The site on the RNase III domain of Aspergillus oryzae Dicer-like protein 2 posed a mixed chemical problem. Its helices presented mostly aliphatic and aromatic side chains, while the adjoining loops exposed polar groups. A minibinder had to cover this uneven surface and make up for the hydrogen bonds to water that it displaced. All structures here, and every gain, loss or tie, were computed rather than measured.

Target sequence: DGDLQRHLGYTFKNEDLLIEALTHPSCQHDQTTQSYQRLEFLGDAILDMVIVPIIFQYSNKISPGDMTLIKHAVVNANLLGFFCMEFSIEQDKTKVEKTPDGRFAVKSETQHVELWRFMRFNSLDLQTSRDAALDRHRRLRNKILTSLYHGPSYPWQSLSQLYADKFFSDIVESVLGAIYVDSG

Starting binder, 82 residues: MSIFDTIFNIFPGGGNALFALLAIGIVLVRALPENVDPKAFRKYVKEFKKKVKKVKDKSLKKQAKKGLKILEELDKELKKND

Here is the predicted structure of the unmutated complex.
């Protein structure tokens, strides 16, 4: 999808990599079907390579133990999952509406589409779990955002209560891995 | 060459890099605020702003500007303790 690639800020040379990064293991029927697992593994390593040098440069006199704490806070599945559910892609959609006088009008509206909506599934149980996690996100969203943006402290417990399914954070990492492979 | 330049060389698509940098900035201030040098963080915010200005996609740039505002508020918060 062109809108997804624009939102990522990257246009794939091999779009099959993006499809692979968004394919949940539940779509894997045999050894020839690729899911996001290998790209997620790579993306996790790449994310560490981005984070550690930044912590080192911008956290003067920080102990190695505190560096580990910060790294674990950033690469935490609940935080990555929260942001996966929080960020959306704007798409313009055309729709036809019936006006009160019985005529039809063509209208353009902006629709927000989250990254996880592009993920390919083949499991009803996963759809149910996803929907429950999205409901928890809606309920906890403002509390988590207030703590992140206004403090006073990092919302360890609120993020734990979110209990975001791992696939939310996995696709953040797998898309990163796909970009790395395609760009390199 | 800054670490930001190095990161963007690795990830020529800016969206993922900006997302990661936003998350890191928030975690630095909220998890261990006493370990963050306010002057270093101000430079971090300036580097983030430079990369936001280079974003071409209108929708991505709008989201990145929201992230920039968040980092600027954190910068102000750290300045009060300086």
């Amino acid at each position: 999808d062109g809108d997804l690639q624009r939102h990522l800020g990257y246009t794939f040379k091999n779009e099959d990599l993006l499809i692979e990064a968004l394919t949940h293991p539940s779509c894997q029927h045999d050894q020839t079907t690729q899911s996001y697992q290998r790209l997620e593994f790579l993306g996790d390593a790449i994310l560490d390579m981005v984070i550690v040098p930044i912590i080192f440069q911008y956290s003067n006199k920080i102990s190695p133990g505190d560096m580990t704490l910060i790294k674990h806070a950033v690469v935490n599945a609940n935080l990555l999952g929260f942001f996966c559910m929080e960020f959306s892609i704007e798409q313009d959609k055309t729709k036809v509406e019936k006006t009160p006088d019985g005529r039809f009008a063509v209208k353009s509206e902006t629709q927000h589409v989250e990254l996880w909506r592009f993920m390919r599934f083949n499991s009803l149980d996963l759809q149910t779990s996803r929907d429950a996690a999205l409901d928890r996100h809606r309920r906890l969203r403002n509390k988590i955002l207030t703590s992140l943006y206004h403090g006073p402290s990092y919302p360890w417990q609120s993020l734990s209560q979110l209990y975001a399914d791992k696939f939310f954070s996995d696709i953040v990492e797998s898309v990163l891995g796909a970009i790395y492979v395609d760009s390199g | 060459m800054s670490i930001f330049d190095t990161i963007f060389n690795i990830f020529p698509g800016g969206g993922n890099a900006l997302f990661a940098l936003l998350a890191i900035g928030i975690v630095l201030v909220r998890a261990l605020p006493e370990n963050v040098d306010p002057k270093a963080f101000r430079k971090y915010v300036k580097e983030f702003k430079k990369k936001v200005k280079k974003v071409k996609d209108k929708s991505l740039k709008k989201q990145a500007k929201k992230g920039l505002k968040i980092l600027e508020e954190l910068d102000k918060e750290l300045k009060k303790n300086d």

## Step 1: N35F, D37N, L60Q

In a binder loop, Asn35 touched target Ile62, and Asp37 grazed Tyr58 and Asn60. Binder Leu60, on helix 4, met target His7. Against the starting design, the three edits were predicted to leave a slightly better binder, and all were kept.

Phe35 contacted target Ile62, Asp66 and Ile70 and formed a main-chain hydrogen bond with Asn60. Binder Gln60 bonded to the backbone of target Arg6, while Asn37 stayed peripheral. The ring may have buried more surface, although some contacts elsewhere were lost and no edit was tested alone.

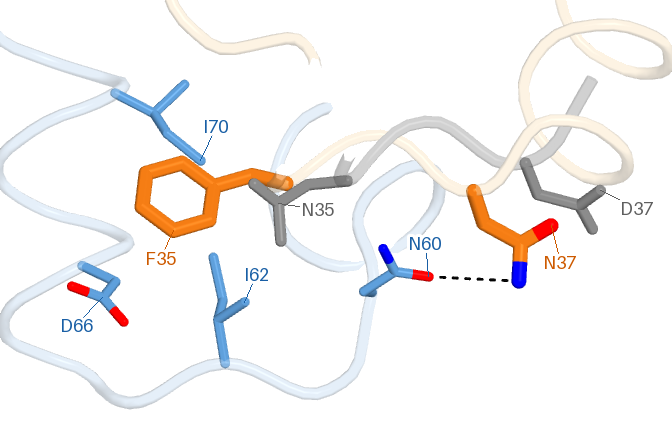
N35F and D37N near target Asn60, Ile62, Asp66 and Ile70, with old side chains gray, new ones orange and target residues blue. Dashes in these pictures mark polar contacts in a single prediction; a bond that most other predictions lack is treated as absent in the text.

## Step 2: L32F

Binder loop residue Leu32 lay against target Leu69 and Ile70. Predicted affinity after L32F: greatly improved over the best design so far. The edit was carried forward.

Phe32 kept both partners and also reached target Ala73 and Trp156. The larger, flat side chain probably filled a hydrophobic recess that leucine had only partly occupied.

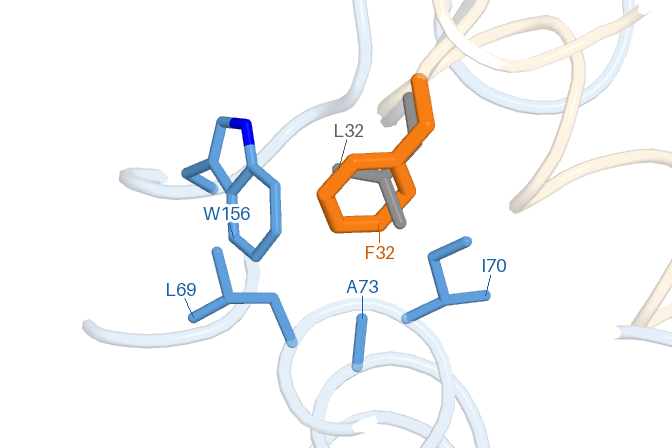
L32F with target Leu69, Ile70, Ala73 and Trp156.

## Step 3: I3N, F19V, V27K

On binder helix 1, Ile3 touched target Pro53 and Gln57. On helix 2, Phe19 met target Phe83, and Val27 met target Val74 and Tyr154. The modelled effect of these edits was a large impairment, and they were dropped.

No reliable binding geometry emerged. Lost nonpolar surface or a lysine charge in a greasy patch could have been responsible.

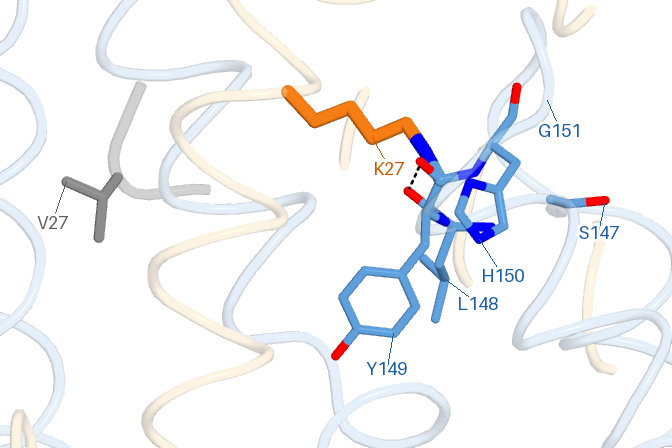
V27K near target Ser147 to Gly151, with the old binder laid onto the new pose.

## Step 4: R30F

Arg30, on binder helix 2, hydrogen-bonded to the backbone of target Ser147, Leu148 and Tyr149 and rested against His150, Gly151 and Tyr154. Carrying R30F, the modelled complex appeared far less stable than the best design so far, so arginine stayed.

The variant could not be placed with confidence. Arginine likely capped the carbonyls at the end of a target helix, to which a phenyl ring could donate no hydrogen bonds.

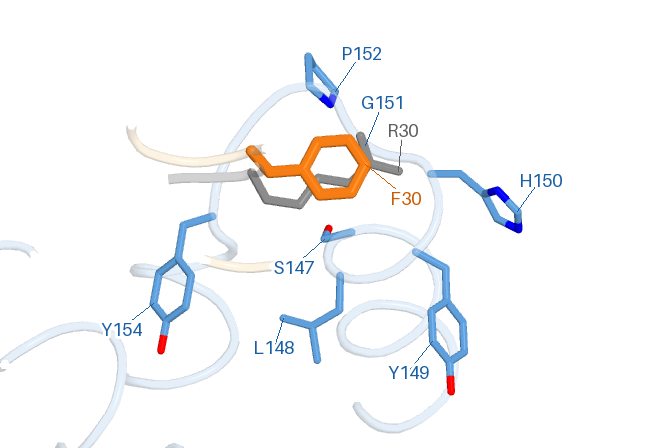
R30F with target Ser147 to Pro152 and Tyr154.

## Step 5: N16I, A23I

On binder helix 2, Asn16 bonded to the backbone of target Leu8, and Ala23 touched target Phe83. Compared with the best design so far, the pair produced much looser predicted binding and was set aside.

The docking was uncertain. Either the lost hydrogen bond or crowding at position 23 might have mattered, and this step could not separate them.

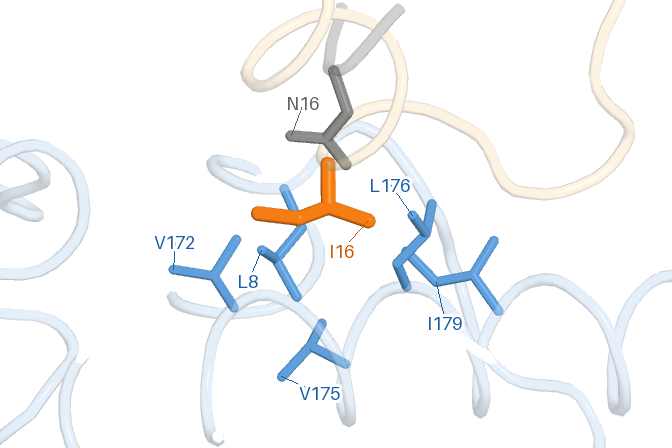
N16I with target Leu8, Val172, Val175, Leu176 and Ile179.

## Step 6: A20L, A23I

Ala20, also on binder helix 2, had no consistent partner, while Ala23 faced target Phe83. The prediction was that these edits probably left a poorer binder, and the pair was not kept.

Leu20 reached target Leu47 and Val50, and Ile23 still met Phe83, but the binder shifted. A23I was common to this step and the previous one, suggesting that a bulky, branched residue fitted badly there.

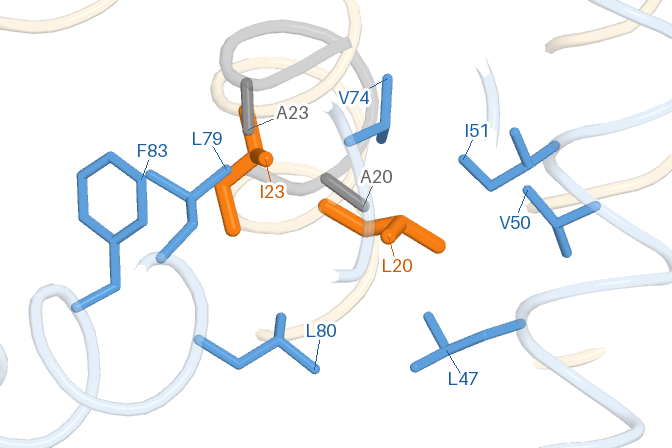
A20L and A23I among target residues including Leu47, Val50 and Phe83.

## Step 7: A31Y, A40M

Binder Ala31, on helix 2, sat against target Tyr154 and Trp156, and Ala40, on helix 3, against target Tyr58. Computed affinity after both edits: sharply reduced. The alanines were retained.

No dependable pose was found. One or both positions may have lacked room for much more than a methyl group.

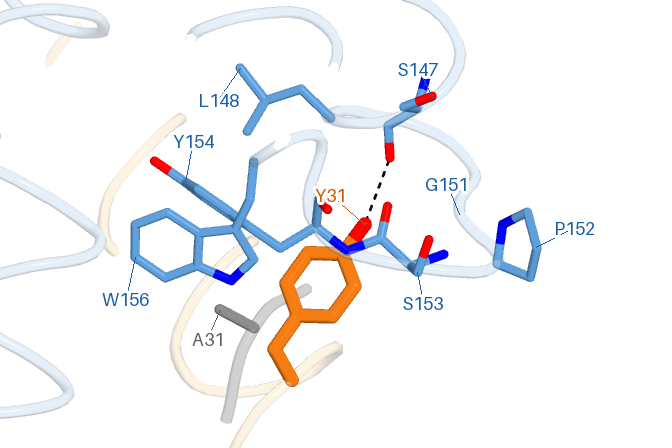
A31Y among target residues including Pro152, Tyr154 and Trp156.

## Step 8: I26Y

Ile26, on binder helix 2, contacted target Leu148 and Tyr149. I26Y registered as a large predicted impairment and was discarded.

Tyr26 hydrogen-bonded to the backbone of target Ser147 and Leu148 but no longer touched Tyr149, and binder Arg30 traded its bond to Tyr149 for others to Pro152 and Ser153. The new hydrogen bonds apparently did not repay the disturbed fit at this helix end.

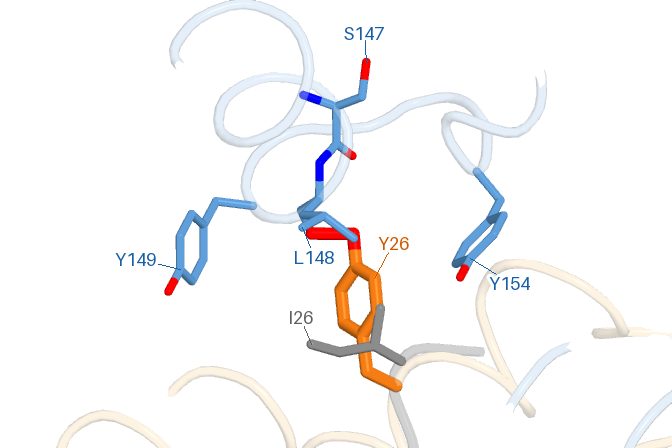
I26Y with target Ser147, Leu148, Tyr149 and Tyr154.

## Step 9: R30I, F32L, F35R

Binder Arg30 held the target backbone at Ser147 to Tyr149, Phe32 lay by target Leu69 and Trp156, and Phe35 covered target Ile62, Asp66 and Ile70. With all three replaced, the computed complex looked far less stable, and nothing was carried forward.

Its geometry was unresolved. Removing Arg30 and undoing step 2 probably both contributed, leaving the effect of F35R unknown.

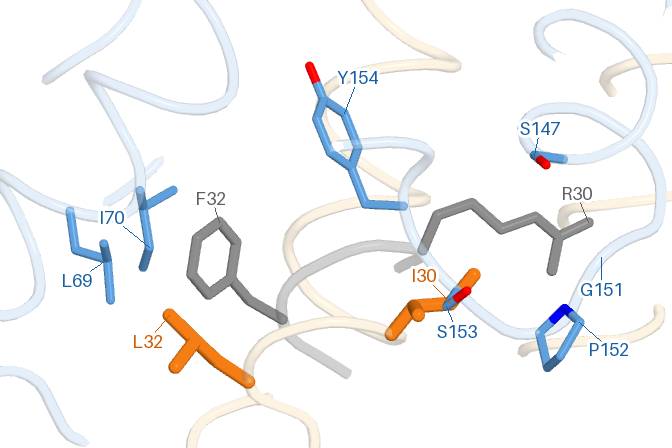
R30I and F32L among target residues including Leu69, Ile70, Ser147 and Tyr154.

## Step 10: Y44L

Tyr44, on binder helix 3, leaned on target Ile54 and Tyr58. Compared with the best design so far, Y44L produced roughly equivalent predicted binding and was not adopted.

Leu44 only brushed Tyr58, and the binder moved, bringing its Ile3 to target Tyr149 and its Phe4 to target Phe82. These contacts may have offset those lost.

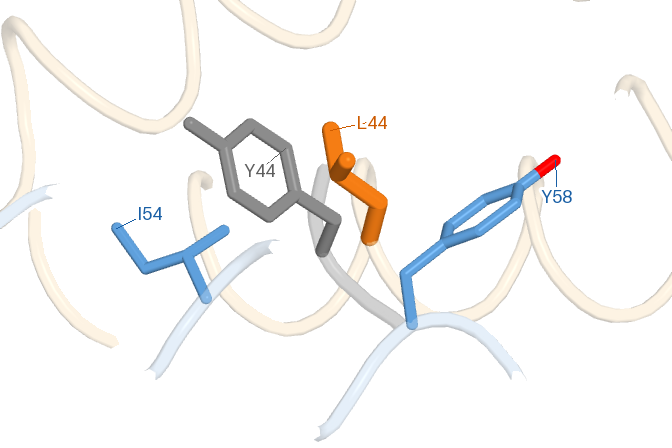
Y44L with target Ile54 and Tyr58.

## Step 11: R30V, F35P, E77Y

Binder Arg30 bonded to the target helix end, Phe35 to the main chain of target Asn60, and Glu77, on helix 4, skimmed target His150. The edits were predicted to make a far poorer binder and were rejected.

The model gave no trustworthy placement. Valine lacks arginine's side-chain donors and proline lacks a backbone NH, so hydrogen bonds may have been lost at both sites.

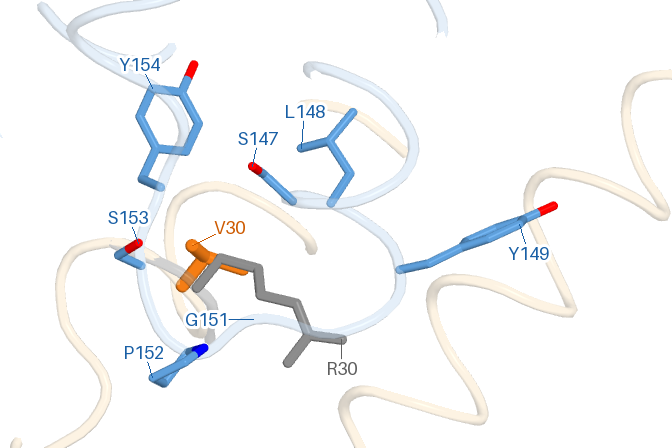
R30V with target Ser147 to Tyr149 and Gly151 to Tyr154.

## Step 12: R30I, F32P, F35R

Binder Arg30 engaged target Ser147 to Tyr149, while Phe32 and Phe35 shared target Ile70. Expected affinity after the three edits: greatly reduced. The best design so far stood.

Again no clear pose formed. As in step 9, the likely cause was the combined loss of the arginine and the aromatic rings.

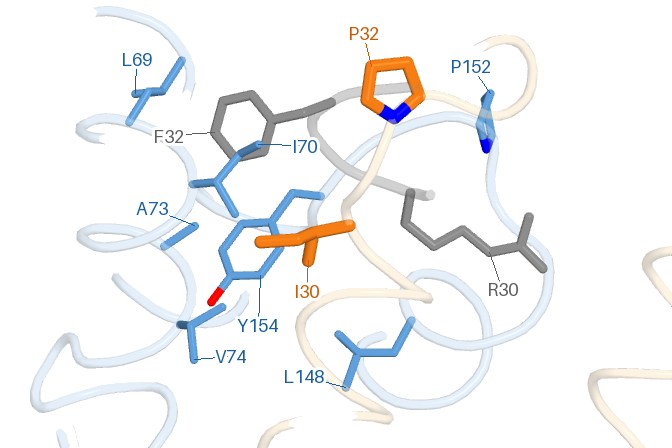
R30I and F32P among target residues including Leu69, Ile70, Leu148 and Tyr154.

## Step 13: N16I, A20L

Binder Asn16 bonded to the backbone of target Leu8, and Ala20 made no lasting contact. The computed effect of the pair was an improvement, and both edits were kept.

Ile16 nestled against target Leu8 and Leu176, Leu20 against target Leu47 and Leu176, and binder Phe11 exchanged target Val50 for Ile46 and Ile179. Aliphatic side chains plausibly suited this leucine-rich patch. Each edit had fared worse alongside A23I, which pointed to Ile23 as the liability in steps 5 and 6.

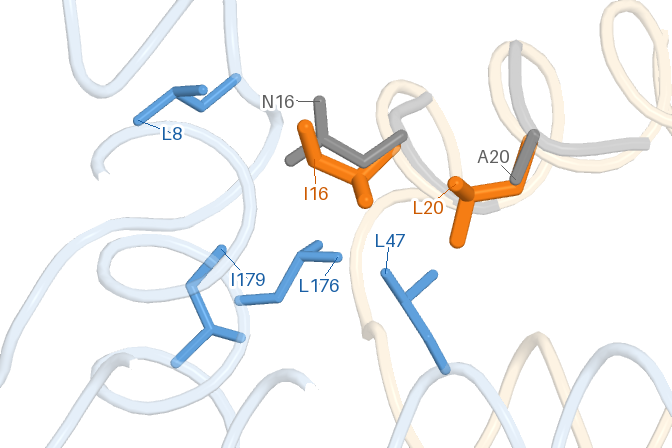
N16I and A20L with target Leu8, Leu47, Leu176 and Ile179.

## Step 14: R30W

Binder Arg30 still bonded to the backbone of target Ser147, Leu148 and Tyr149. Carrying R30W, the predicted complex appeared much less stable than the best design so far, and the edit was dropped.

Trp30 lay along target His150, Gly151 and Pro152 but bonded only to Leu148. A neutral indole with a single donor seemed a poor substitute for the charged guanidinium group.

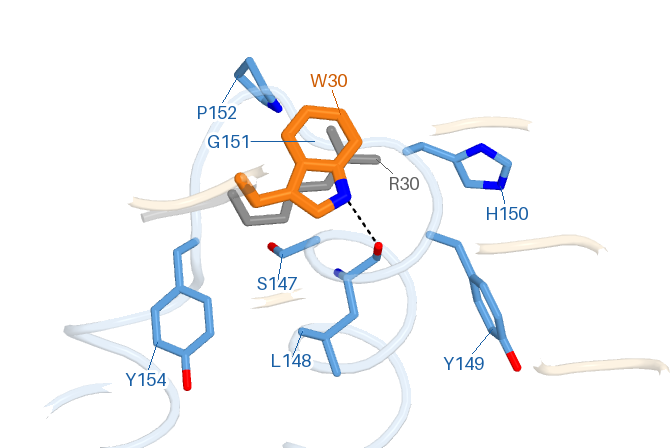
R30W with target Ser147 to Pro152 and Tyr154.

## Step 15: V36Y, S59Q, Q63N

Binder loop residue Val36 grazed target Tyr58 and Asn60. On helix 4, Ser59 lightly touched target Arg6 and His7, and Gln63 brushed His7. In the prediction, these edits probably produced looser binding, and they were not kept.

Tyr36 stayed marginal, while Gln59 reached target Glu90 and Asn63 reached target Phe87. Contacts elsewhere were both gained and lost, offering no clear explanation.

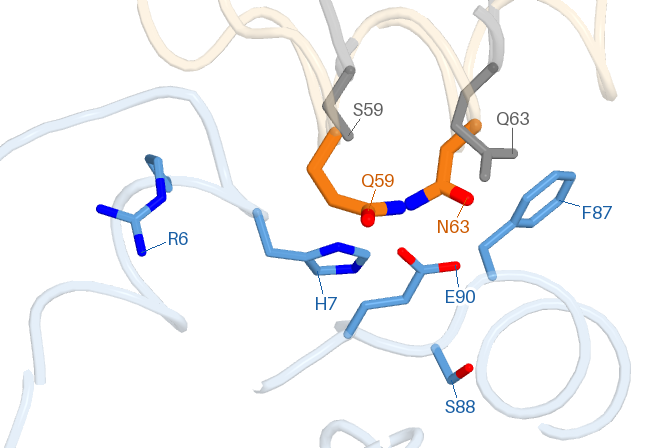
S59Q and Q63N with target Arg6, His7, Phe87, Ser88 and Glu90.

## The resulting design

The best design overall came from step 13. It carried N16I, A20L, L32F, N35F, D37N and L60Q, and was predicted to bind far better than the start, through a confidently modelled interface.

Final sequence: MSIFDTIFNIFPGGGIALFLLLAIGIVLVRAFPEFVNPKAFRKYVKEFKKKVKKVKDKSQKKQAKKGLKILEELDKELKKND

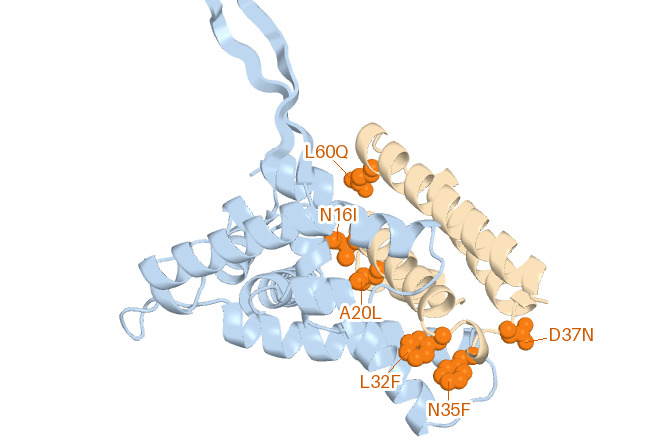
The whole final complex, with the target pale blue, the binder pale orange and side chains that differ from the start as orange spheres.

The predictions favored a hydrophobic interface carried by binder helix 2 and the following loop, with helix 1 alongside and Arg30 anchored to the target backbone at Ser147 to Tyr149. They favored phenylalanine at binder position 32, beside target Trp156, and isoleucine over tyrosine at 26. Aliphatic residues at 16 and 20 were supported as a pair, and Phe35 only as part of a slightly better trio. Position 44 tolerated leucine, though with a shifted pose.

The predictions argued most clearly against replacing Arg30. On the weaker evidence of combined edits, they also favored keeping binder positions 23, 31 and 40 small, and avoiding polar or smaller substitutes for the nonpolar residues at 3, 19 and 27.